The target is a GST C-terminal domain-containing protein from Cuscuta europaea.

Target sequence: MMQIYESLKAWLFKKKDEKAIKEELVESLKVLEGELGDGPYFGGRESIGFLDLVLVSYYTWLLAFEKDLKLNMESQCPKMLEWGKRCLQNKVISNNLADPLEIYEFVLKMRNMSSLA

Starting binder sequence: SEELSEEELEDILQALMFLVMSAFIKYMNGGSAEIIREVIEEAESIVAKIEKKIDSEKIEEFKEVLKFLKEEIDKNQ

Predicted complex (target, then binder):
């Protein structure tokens, strides 16, 4: 299930070159796109399953930093982009998980607090 | 009947961390304390099942994050 966790962590704590992080994330997303295949959801499911639920959080975190990292998900991983949009049409998910702006602002606040410590 | 590998279980744990953090950020932005408590309880249940199958410092790390988040929520009650 990829190095998305490590790449996102490195981005959040500014531990790595941004170009290297971008390349890792795009590669990881393309692997996930292959695992998704032609199914609307992971594992060939016709509805949101457990794997979709845990993975949709990565999608929203990546959207929060798409511009800063220059991910260009529409051209690089279009199936993952459409899958994430599909998951977020579920109001239980979209109402109870932070949106990209809320995530972006949280990370900026955390980074500022870290520099003051 | 599917048996998940140790690597797959660690991947699930890591993704669950970001899910819990996303729910907590929503709570901080005016979301329900009840919802984030339910998310944390489900995460603890999943961790309890995973920790029986793997020996990883990431398990203890995640448990400490969950404990911290619960304390933050309780502080506002």
């Amino acid at each position: 299930m990829m190095q998305i966790y490590e790449s996102l962590k490195a981005w959040l704590f500014k531990k790595k070159d941004e170009k290297a992080i971008k390349e890792e994330l795009v590669e990881s997303l393309k692997v996930l796109e292959g695992e998704l295949g032609d199914g609307p959801y992971f594992g060939g499911r016709e509805s949101i399953g457990f794997l979709d639920l845990v993975l949709v959080s990565y999608y929203t975190w990546l959207l929060a930093f798409e511009k800063d990292l220059k991910l260009n998900m529409e051209s690089q991983c279009p199936k993952m982009l459409e899958w994430g949009k599909r998951c977020l049409q579920n109001k239980v998910i979209s109402n109870n998980l932070a949106d990209p702006l809320e995530i972006y602002e949280f990370v900026l606040k955390m980074r500022n607090m870290s520099s003051l410590a | 009947s599917e048996e998940l590998s140790e690597e797959e279980l660690e991947d699930i744990l890591q993704a669950l961390m970001f899910l819990v953090m996303s729910a907590f950020i929503k709570y901080m932005n005016g979301g329900s304390a009840e919802i984030i408590r339910e998310v944390i309880e489900e995460a603890e249940s999943i961790v309890a099942k995973i920790e029986k199958k793997i020996d990883s410092e990431k398990i203890e790390e995640f448990k400490e994050v969950l404990k911290f988040l619960k304390e933050e929520i309780d502080k506002n009650q």

All structures and effects described here come from a structure prediction model, not from measurement, and may not reflect real binding.

What happens if we mutate methionine 21 to leucine in the binder's first helix? Predicted affinity decreases. Met21 rests against the target's Phe106, whereas the shorter, branched leucine meets Trp61 instead. The binder's Leu19 and Ser22 also lose hydrogen bonds to the target's Ser57 and Ala98, and contacts gained elsewhere apparently do not compensate.

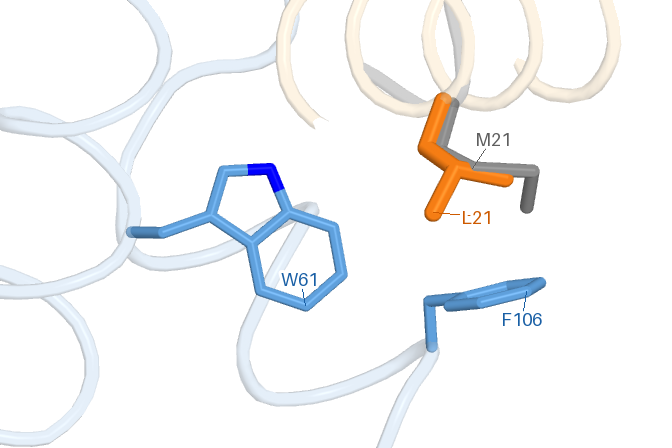
Methionine 21 to leucine beside the target's Trp61 and Phe106, with the old side chain gray, the new one orange and target residues blue. These views use one predicted model apiece and draw its polar contacts as dashes; the description keeps to bonds found in a majority of the models.

How about lysine 58 to tyrosine, in the third helix? This design is predicted to bind more tightly and becomes the running best. The lysine has no lasting contact, but the tyrosine lies against the target's Tyr5 and hydrogen-bonds to its Glu6. The binder's Met17 and Glu61 now reach Tyr5 too. A ring tipped with a hydroxyl seems well suited to this mixed aromatic and polar patch.

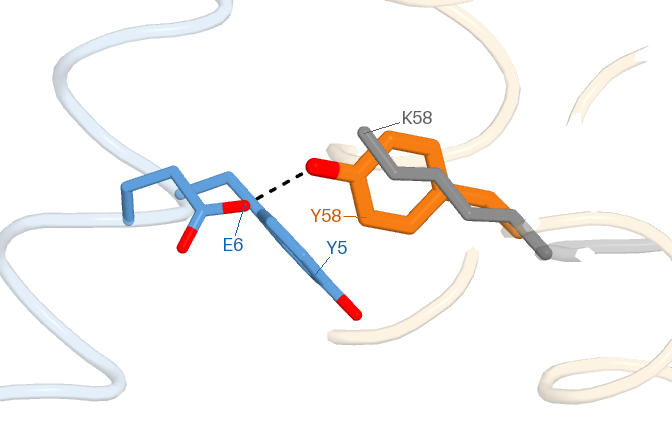
Lysine 58 to tyrosine, with the target's Tyr5 and Glu6.

Back in the first helix, what does lysine 26 to phenylalanine do? The modelled interaction gets much weaker. Lys26 lies along the target's Asn96, Leu97 and Ala98 and forms a salt bridge with Glu102. Phenylalanine covers the same stretch and adds Asn95, but it cannot pair with a charge, which probably explains the loss.

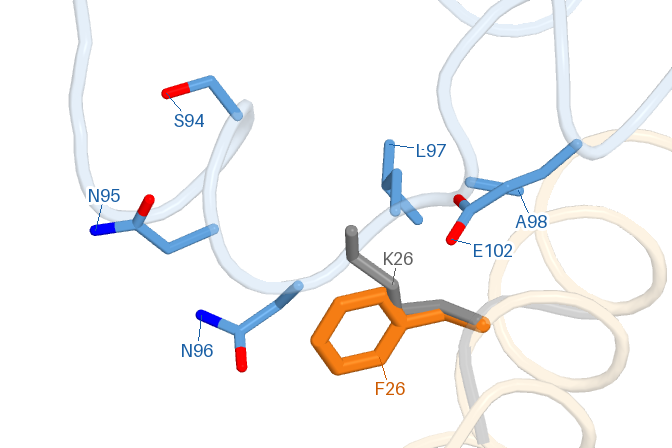
Lysine 26 to phenylalanine, with the target's Asn95 to Ala98 and Glu102.

What would you expect from isoleucine 25 to leucine? The design is far inferior by the score. Ile25 nestles among the target's Trp61, Ala98, Glu102, Ile103 and Phe106, and with leucine the model cannot place the binder reliably. The side chains are isomers, so the site appears sensitive to where the chain branches.

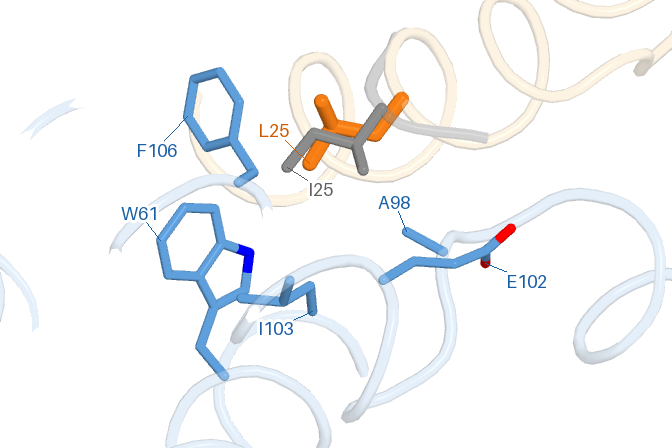
Isoleucine 25 to leucine, with the target's Trp61, Ala98, Glu102, Ile103 and Phe106.

Does glutamate 10 to isoleucine make a difference? Predicted affinity is about the same, and the mutation is not kept. The glutamate has no regular partner, while isoleucine touches the target's Met2. That residue sits in a loop at the chain's start, where a hydrophobic contact may be worth little.

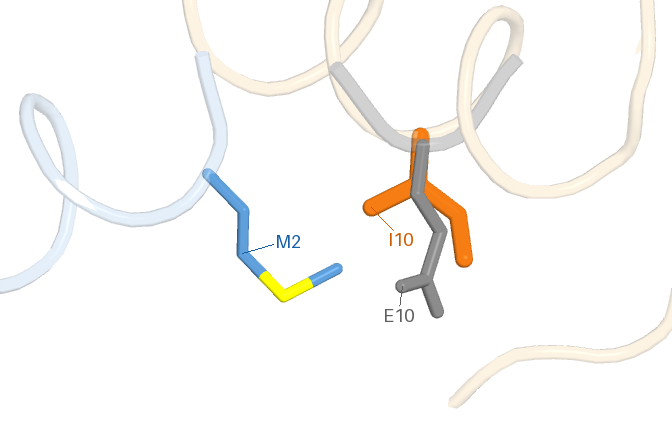
Glutamate 10 to isoleucine, with the target's Met2.

How does the binder fare with phenylalanine 18 to tryptophan? It is predicted to bind far more weakly. Phe18 sits among the target's Tyr5, Leu8, Leu12, Tyr58 and Trp61. Tryptophan retains most of these neighbors but loses Leu12 and a backbone hydrogen bond to Trp61, suggesting that the larger ring fits this hydrophobic pocket poorly.

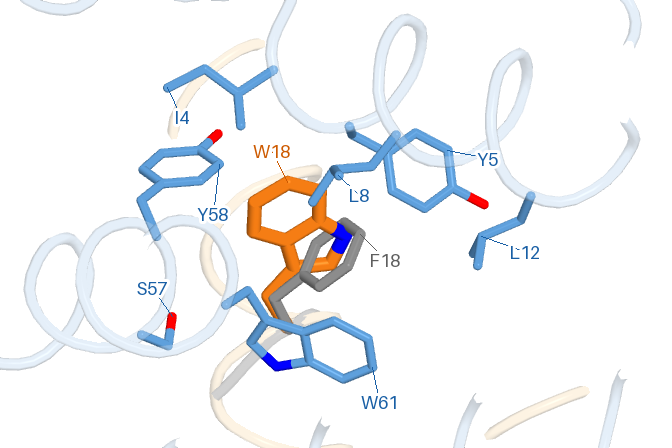
Phenylalanine 18 to tryptophan, with the target's Tyr5, Leu8, Leu12, Tyr58 and Trp61.

One turn along the helix, what comes of serine 22 to threonine? The modelled interaction gets stronger, making this the running best. Threonine preserves serine's contact with the target's Leu97 and its backbone-to-backbone hydrogen bond with Ala98. It trades a side-chain bond to Ala98 for bonds to Ser57 and Trp61, and now packs against Ala98. The binder's Phe18 and Leu19 give up backbone hydrogen bonds, but a hydroxyl with an added methyl group seems to suit this partly polar spot.

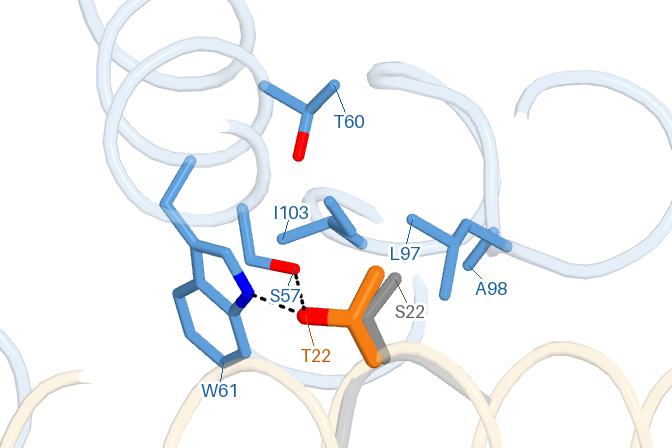
Serine 22 to threonine, with the target's Ser57, Trp61, Leu97 and Ala98.

What if we combine glutamate 8 to aspartate, alanine 15 to isoleucine and threonine 22 to alanine? Predicted affinity decreases sharply. Binder position 8 stays out of the interface. Ile15 still meets the target's Val54 and Tyr58 but loses alanine's backbone hydrogen bond to that tyrosine, and Ala22 retains only the backbone link to Ala98. Crowding at 15 and the missing hydroxyl at 22 are both plausible causes.

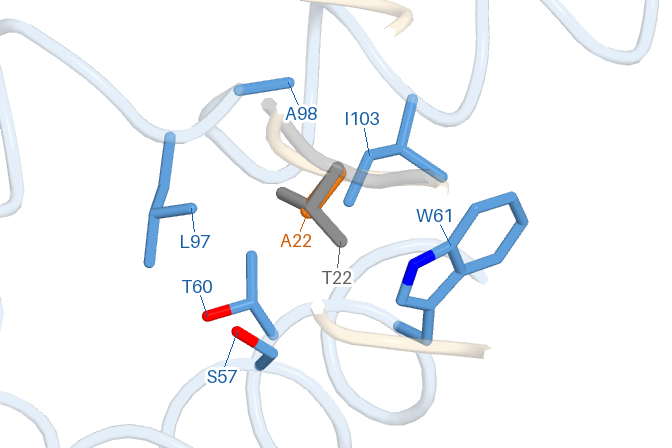
Threonine 22 to alanine, with the target's Ser57, Trp61, Leu97 and Ala98.

Where does phenylalanine 18 to tyrosine lead? This design is much inferior to the running best by the score. The ring still touches the target's Tyr5, Leu8, Tyr58 and Trp61, but its new hydroxyl finds no hydrogen-bond partner. The binder's Ile12 loses the target's Phe50, and Thr22 loses its bond to Ser57. As with tryptophan, a larger, more polar side chain may sit badly here.

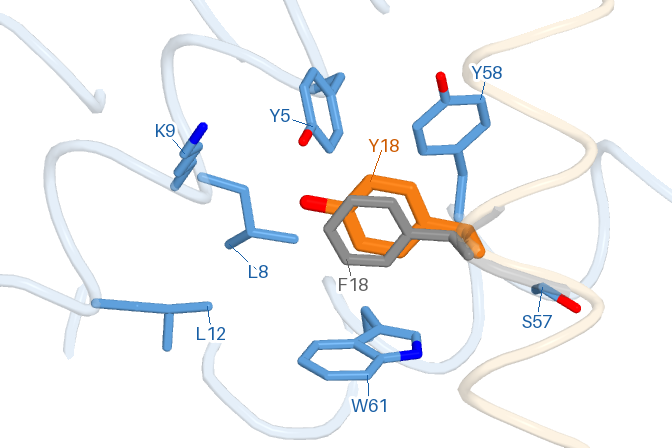
Phenylalanine 18 to tyrosine, with the target's Tyr5, Leu8, Tyr58 and Trp61.

And phenylalanine 18 to methionine, together with threonine 22 to isoleucine and isoleucine 25 to leucine? The modelled interaction gets far weaker, and no dependable arrangement emerges. All of these positions normally engage the target's Trp61, and isoleucine lacks the hydroxyl that Thr22 offers it. Since Leu25 alone already unsettles the complex, we learn little about the other mutations.

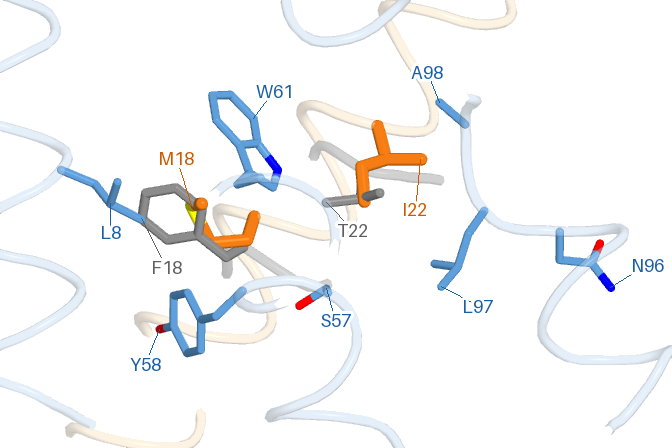
Threonine 22 to isoleucine and phenylalanine 18 to methionine, with the target's Tyr58, Trp61, Leu97 and Ala98.

What is your guess for lysine 26 to leucine? The design is predicted to bind much more weakly, and its position on the target becomes uncertain. Like phenylalanine, leucine has no charge to offer the target's Glu102, strengthening the inference that the salt bridge matters.

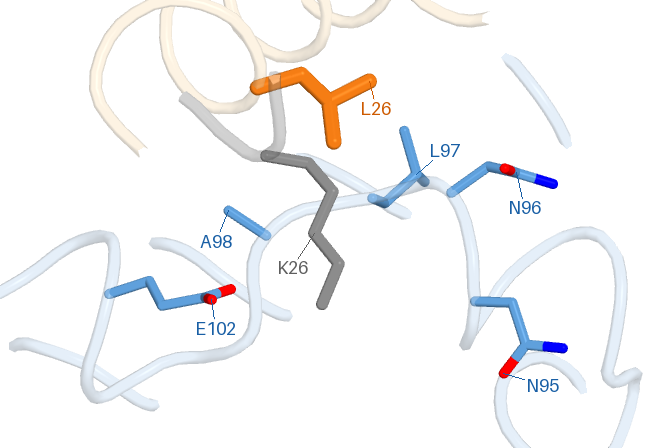
Lysine 26 to leucine, laid onto the earlier design's pose, with the target's Asn96, Leu97, Ala98 and Glu102.

What follows from aspartate 11 to isoleucine, leucine 19 to tryptophan and lysine 26 to glutamate? Predicted affinity decreases steeply, again without a trustworthy structure. In the running best, Asp11 touches the target's Met2, and Leu19 its Val54 and Leu97. Tryptophan may be too bulky there, and Glu26 would put a negative charge near the target's Glu102, but these effects cannot be separated.

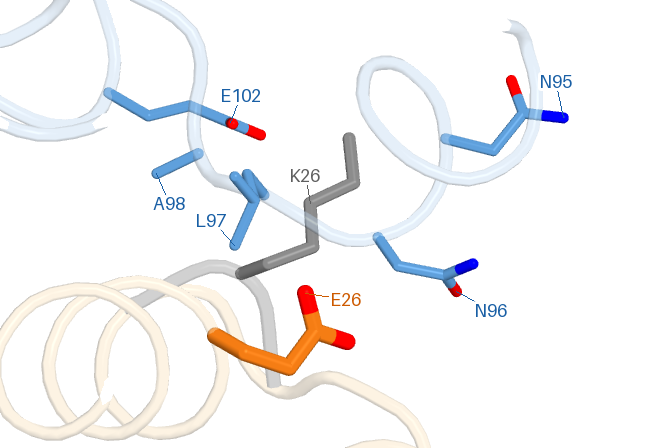
Lysine 26 to glutamate, laid onto the earlier design's pose, with the target's Asn96, Leu97, Ala98 and Glu102.

Suppose we make isoleucine 12 to phenylalanine, alanine 15 to glycine and leucine 19 to glycine: what then? By the score, the result is far inferior. Position 12 shifts from the target's Phe50 to Val54. Gly15 keeps the backbone hydrogen bond to the target's Tyr58 but loses alanine's packing, and Gly19 only grazes Ser57 and Leu97. The glycines remove hydrophobic surface and may loosen the helix, though Phe12 could share the blame.

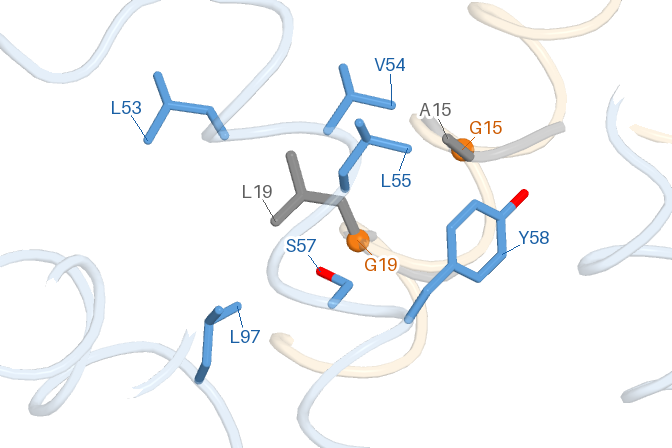
Alanine 15 to glycine and leucine 19 to glycine, with the target's Val54, Ser57, Tyr58 and Leu97.

What about a mutation in each helix: glutamine 14 to alanine, isoleucine 46 to methionine and glutamate 61 to tryptophan? Much weaker binding is predicted. Ala14 keeps the target's Tyr5 and adds Met2, and Met46 stays on Phe50. The binder's Trp61, however, only brushes Tyr5, losing the glutamate's hydrogen bond to it and salt bridge with Lys9. The binder's Met17 and Tyr58 also let go of Tyr5, so disruption of this patch is a likely cause, though no mutation is isolated.

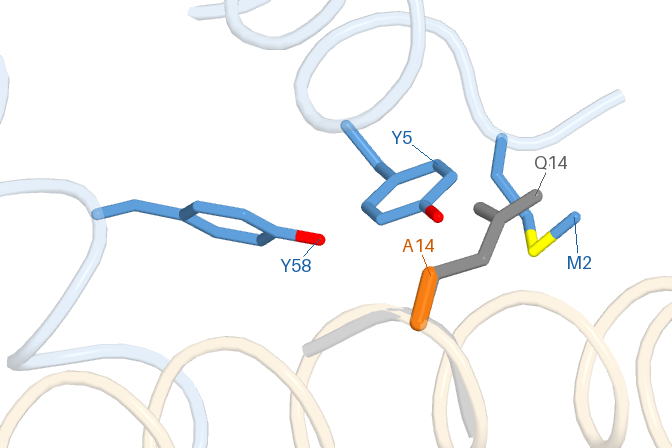
Glutamine 14 to alanine, with the target's Met2, Tyr5 and Tyr58.

How does isoleucine 12 to lysine compare? The modelled interaction gets weaker. Lysine still reaches the target's Phe50, but a flexible, charged chain is probably a poorer partner for that ring than compact, nonpolar isoleucine. The binder's Thr22 also loses its hydrogen bond to Ser57.

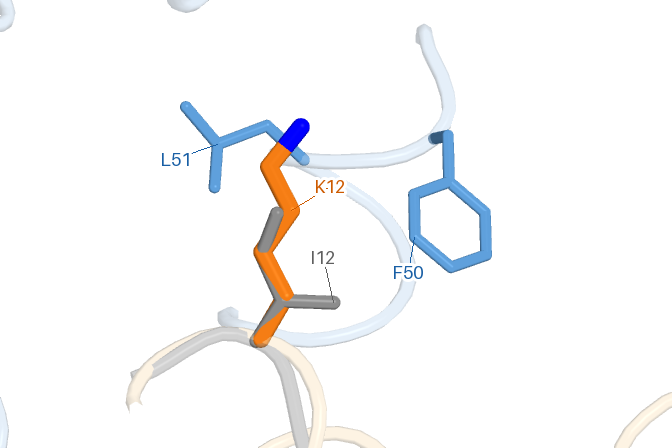
Isoleucine 12 to lysine, with the target's Phe50 and Leu51.

What do glutamate 6 to proline, phenylalanine 18 to methionine and alanine 23 to valine do together? Predicted affinity increases, and all three are carried into the running best. Binder position 6 makes no lasting contact either way, and Val23, like alanine, only skims the target's Asn96 and Leu97. Met18 keeps phenylalanine's neighbors, the target's Tyr5, Leu8, Tyr58 and Trp61. The binder's Leu19 leaves Leu97 and regains its backbone hydrogen bond to Ser57, while Thr22 now packs against that serine instead of bonding to it. Flexible methionine may settle into the pocket more easily than a ring, but no single mutation can take the credit.

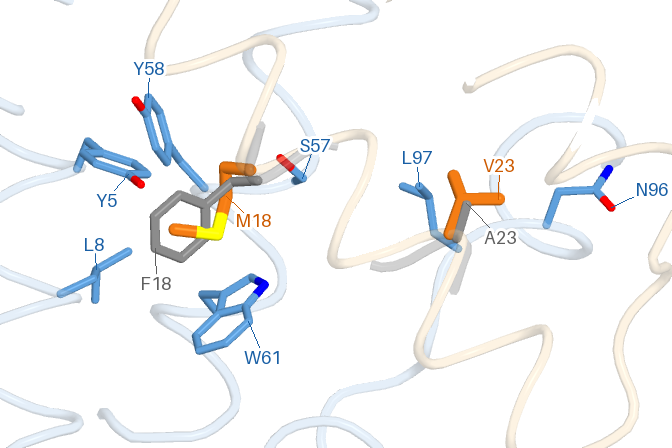
Phenylalanine 18 to methionine and alanine 23 to valine, with the target's Tyr5, Leu8, Tyr58, Trp61, Asn96 and Leu97.

What is the effect of lysine 49 to glutamate, in the second helix? The score is essentially unchanged, and the lysine stays. Neither side chain holds a contact with the target, which presumably explains why reversing the charge matters so little.

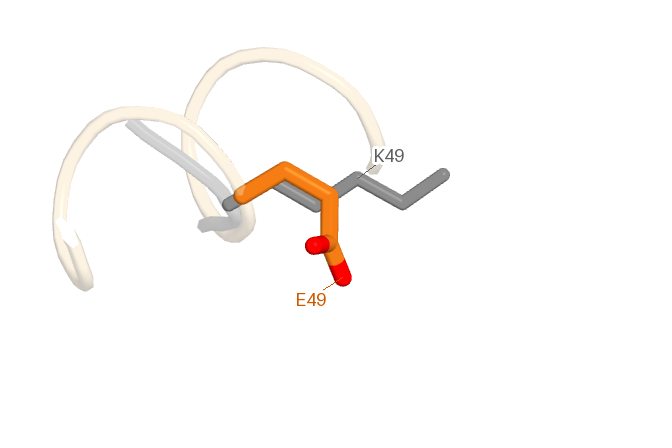
Lysine 49 to glutamate, with no target residue close enough to be drawn.

And how does leucine 19 to isoleucine turn out? It is predicted to bind more weakly, so leucine is retained. Isoleucine keeps the target's Val54 and the backbone hydrogen bond to Ser57, but exchanges Leu53 for Leu97. The binder's Met18 loses the target's Leu8, and its Phe62 loses Tyr5. Branching nearer the backbone may nudge the helix out of its best fit.

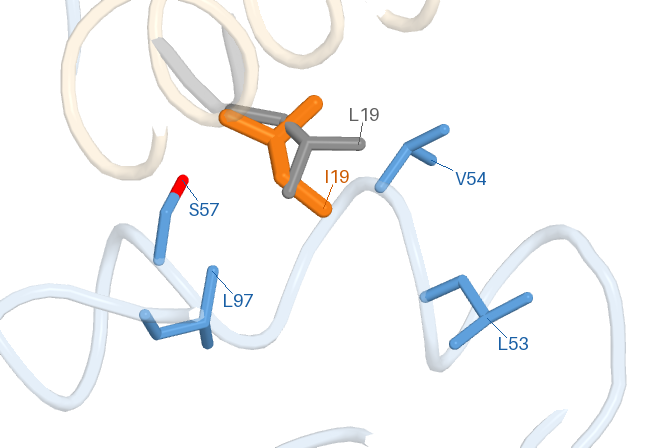
Leucine 19 to isoleucine, with the target's Leu53, Val54, Ser57 and Leu97.

The best design overall therefore carries glutamate 6 to proline, phenylalanine 18 to methionine, serine 22 to threonine, alanine 23 to valine and lysine 58 to tyrosine. It is far superior to the starting binder by the score, and its interface is predicted with confidence.

Final binder sequence: SEELSPEELEDILQALMMLVMTVFIKYMNGGSAEIIREVIEEAESIVAKIEKKIDSEYIEEFKEVLKFLKEEIDKNQ

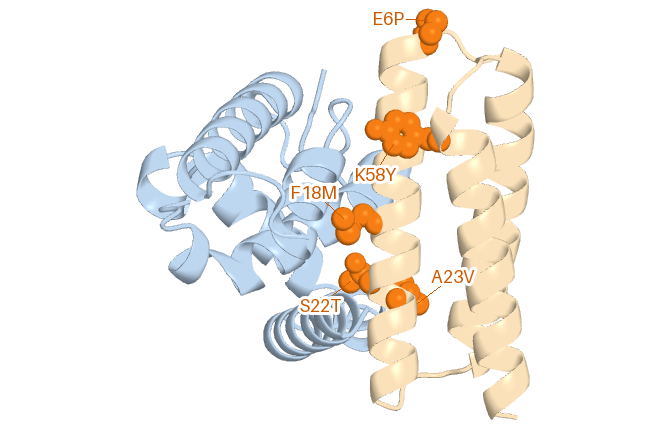
The whole final complex, with the target pale blue, the binder pale orange and side chains that differ from the start as orange spheres.

So what does this target want from a binder? The predictions favor a closely fitted, largely hydrophobic face on the first helix. That means nonpolar Ile12 against the target's Phe50, small Ala15 against its Val54 and Tyr58, and Leu19 against Leu53 and Val54. Binder position 18 suits methionine or phenylalanine in the pocket beside the target's Trp61, and position 25 suits isoleucine between Trp61 and Phe106, with methionine preferred to leucine at 21.

The predictions also favor well-placed polar groups. The binder's Thr22 hydrogen-bonds to the target's Trp61 and Ala98, and positively charged Lys26 pairs with Glu102. From the third helix, the binder's Tyr58 engages the target's Tyr5 and Glu6, while Glu61 pairs with Lys9.

They argue against larger or more polar rings at binder position 18, lysine at 12, loss of the positive charge at 26, and swaps between leucine and isoleucine at 19 or 25. Glycines at 15 and 19, isoleucine at 15, loss of the hydroxyl at 22 and tryptophan at 19 or 61 also look unfavorable, although each appears only alongside other mutations.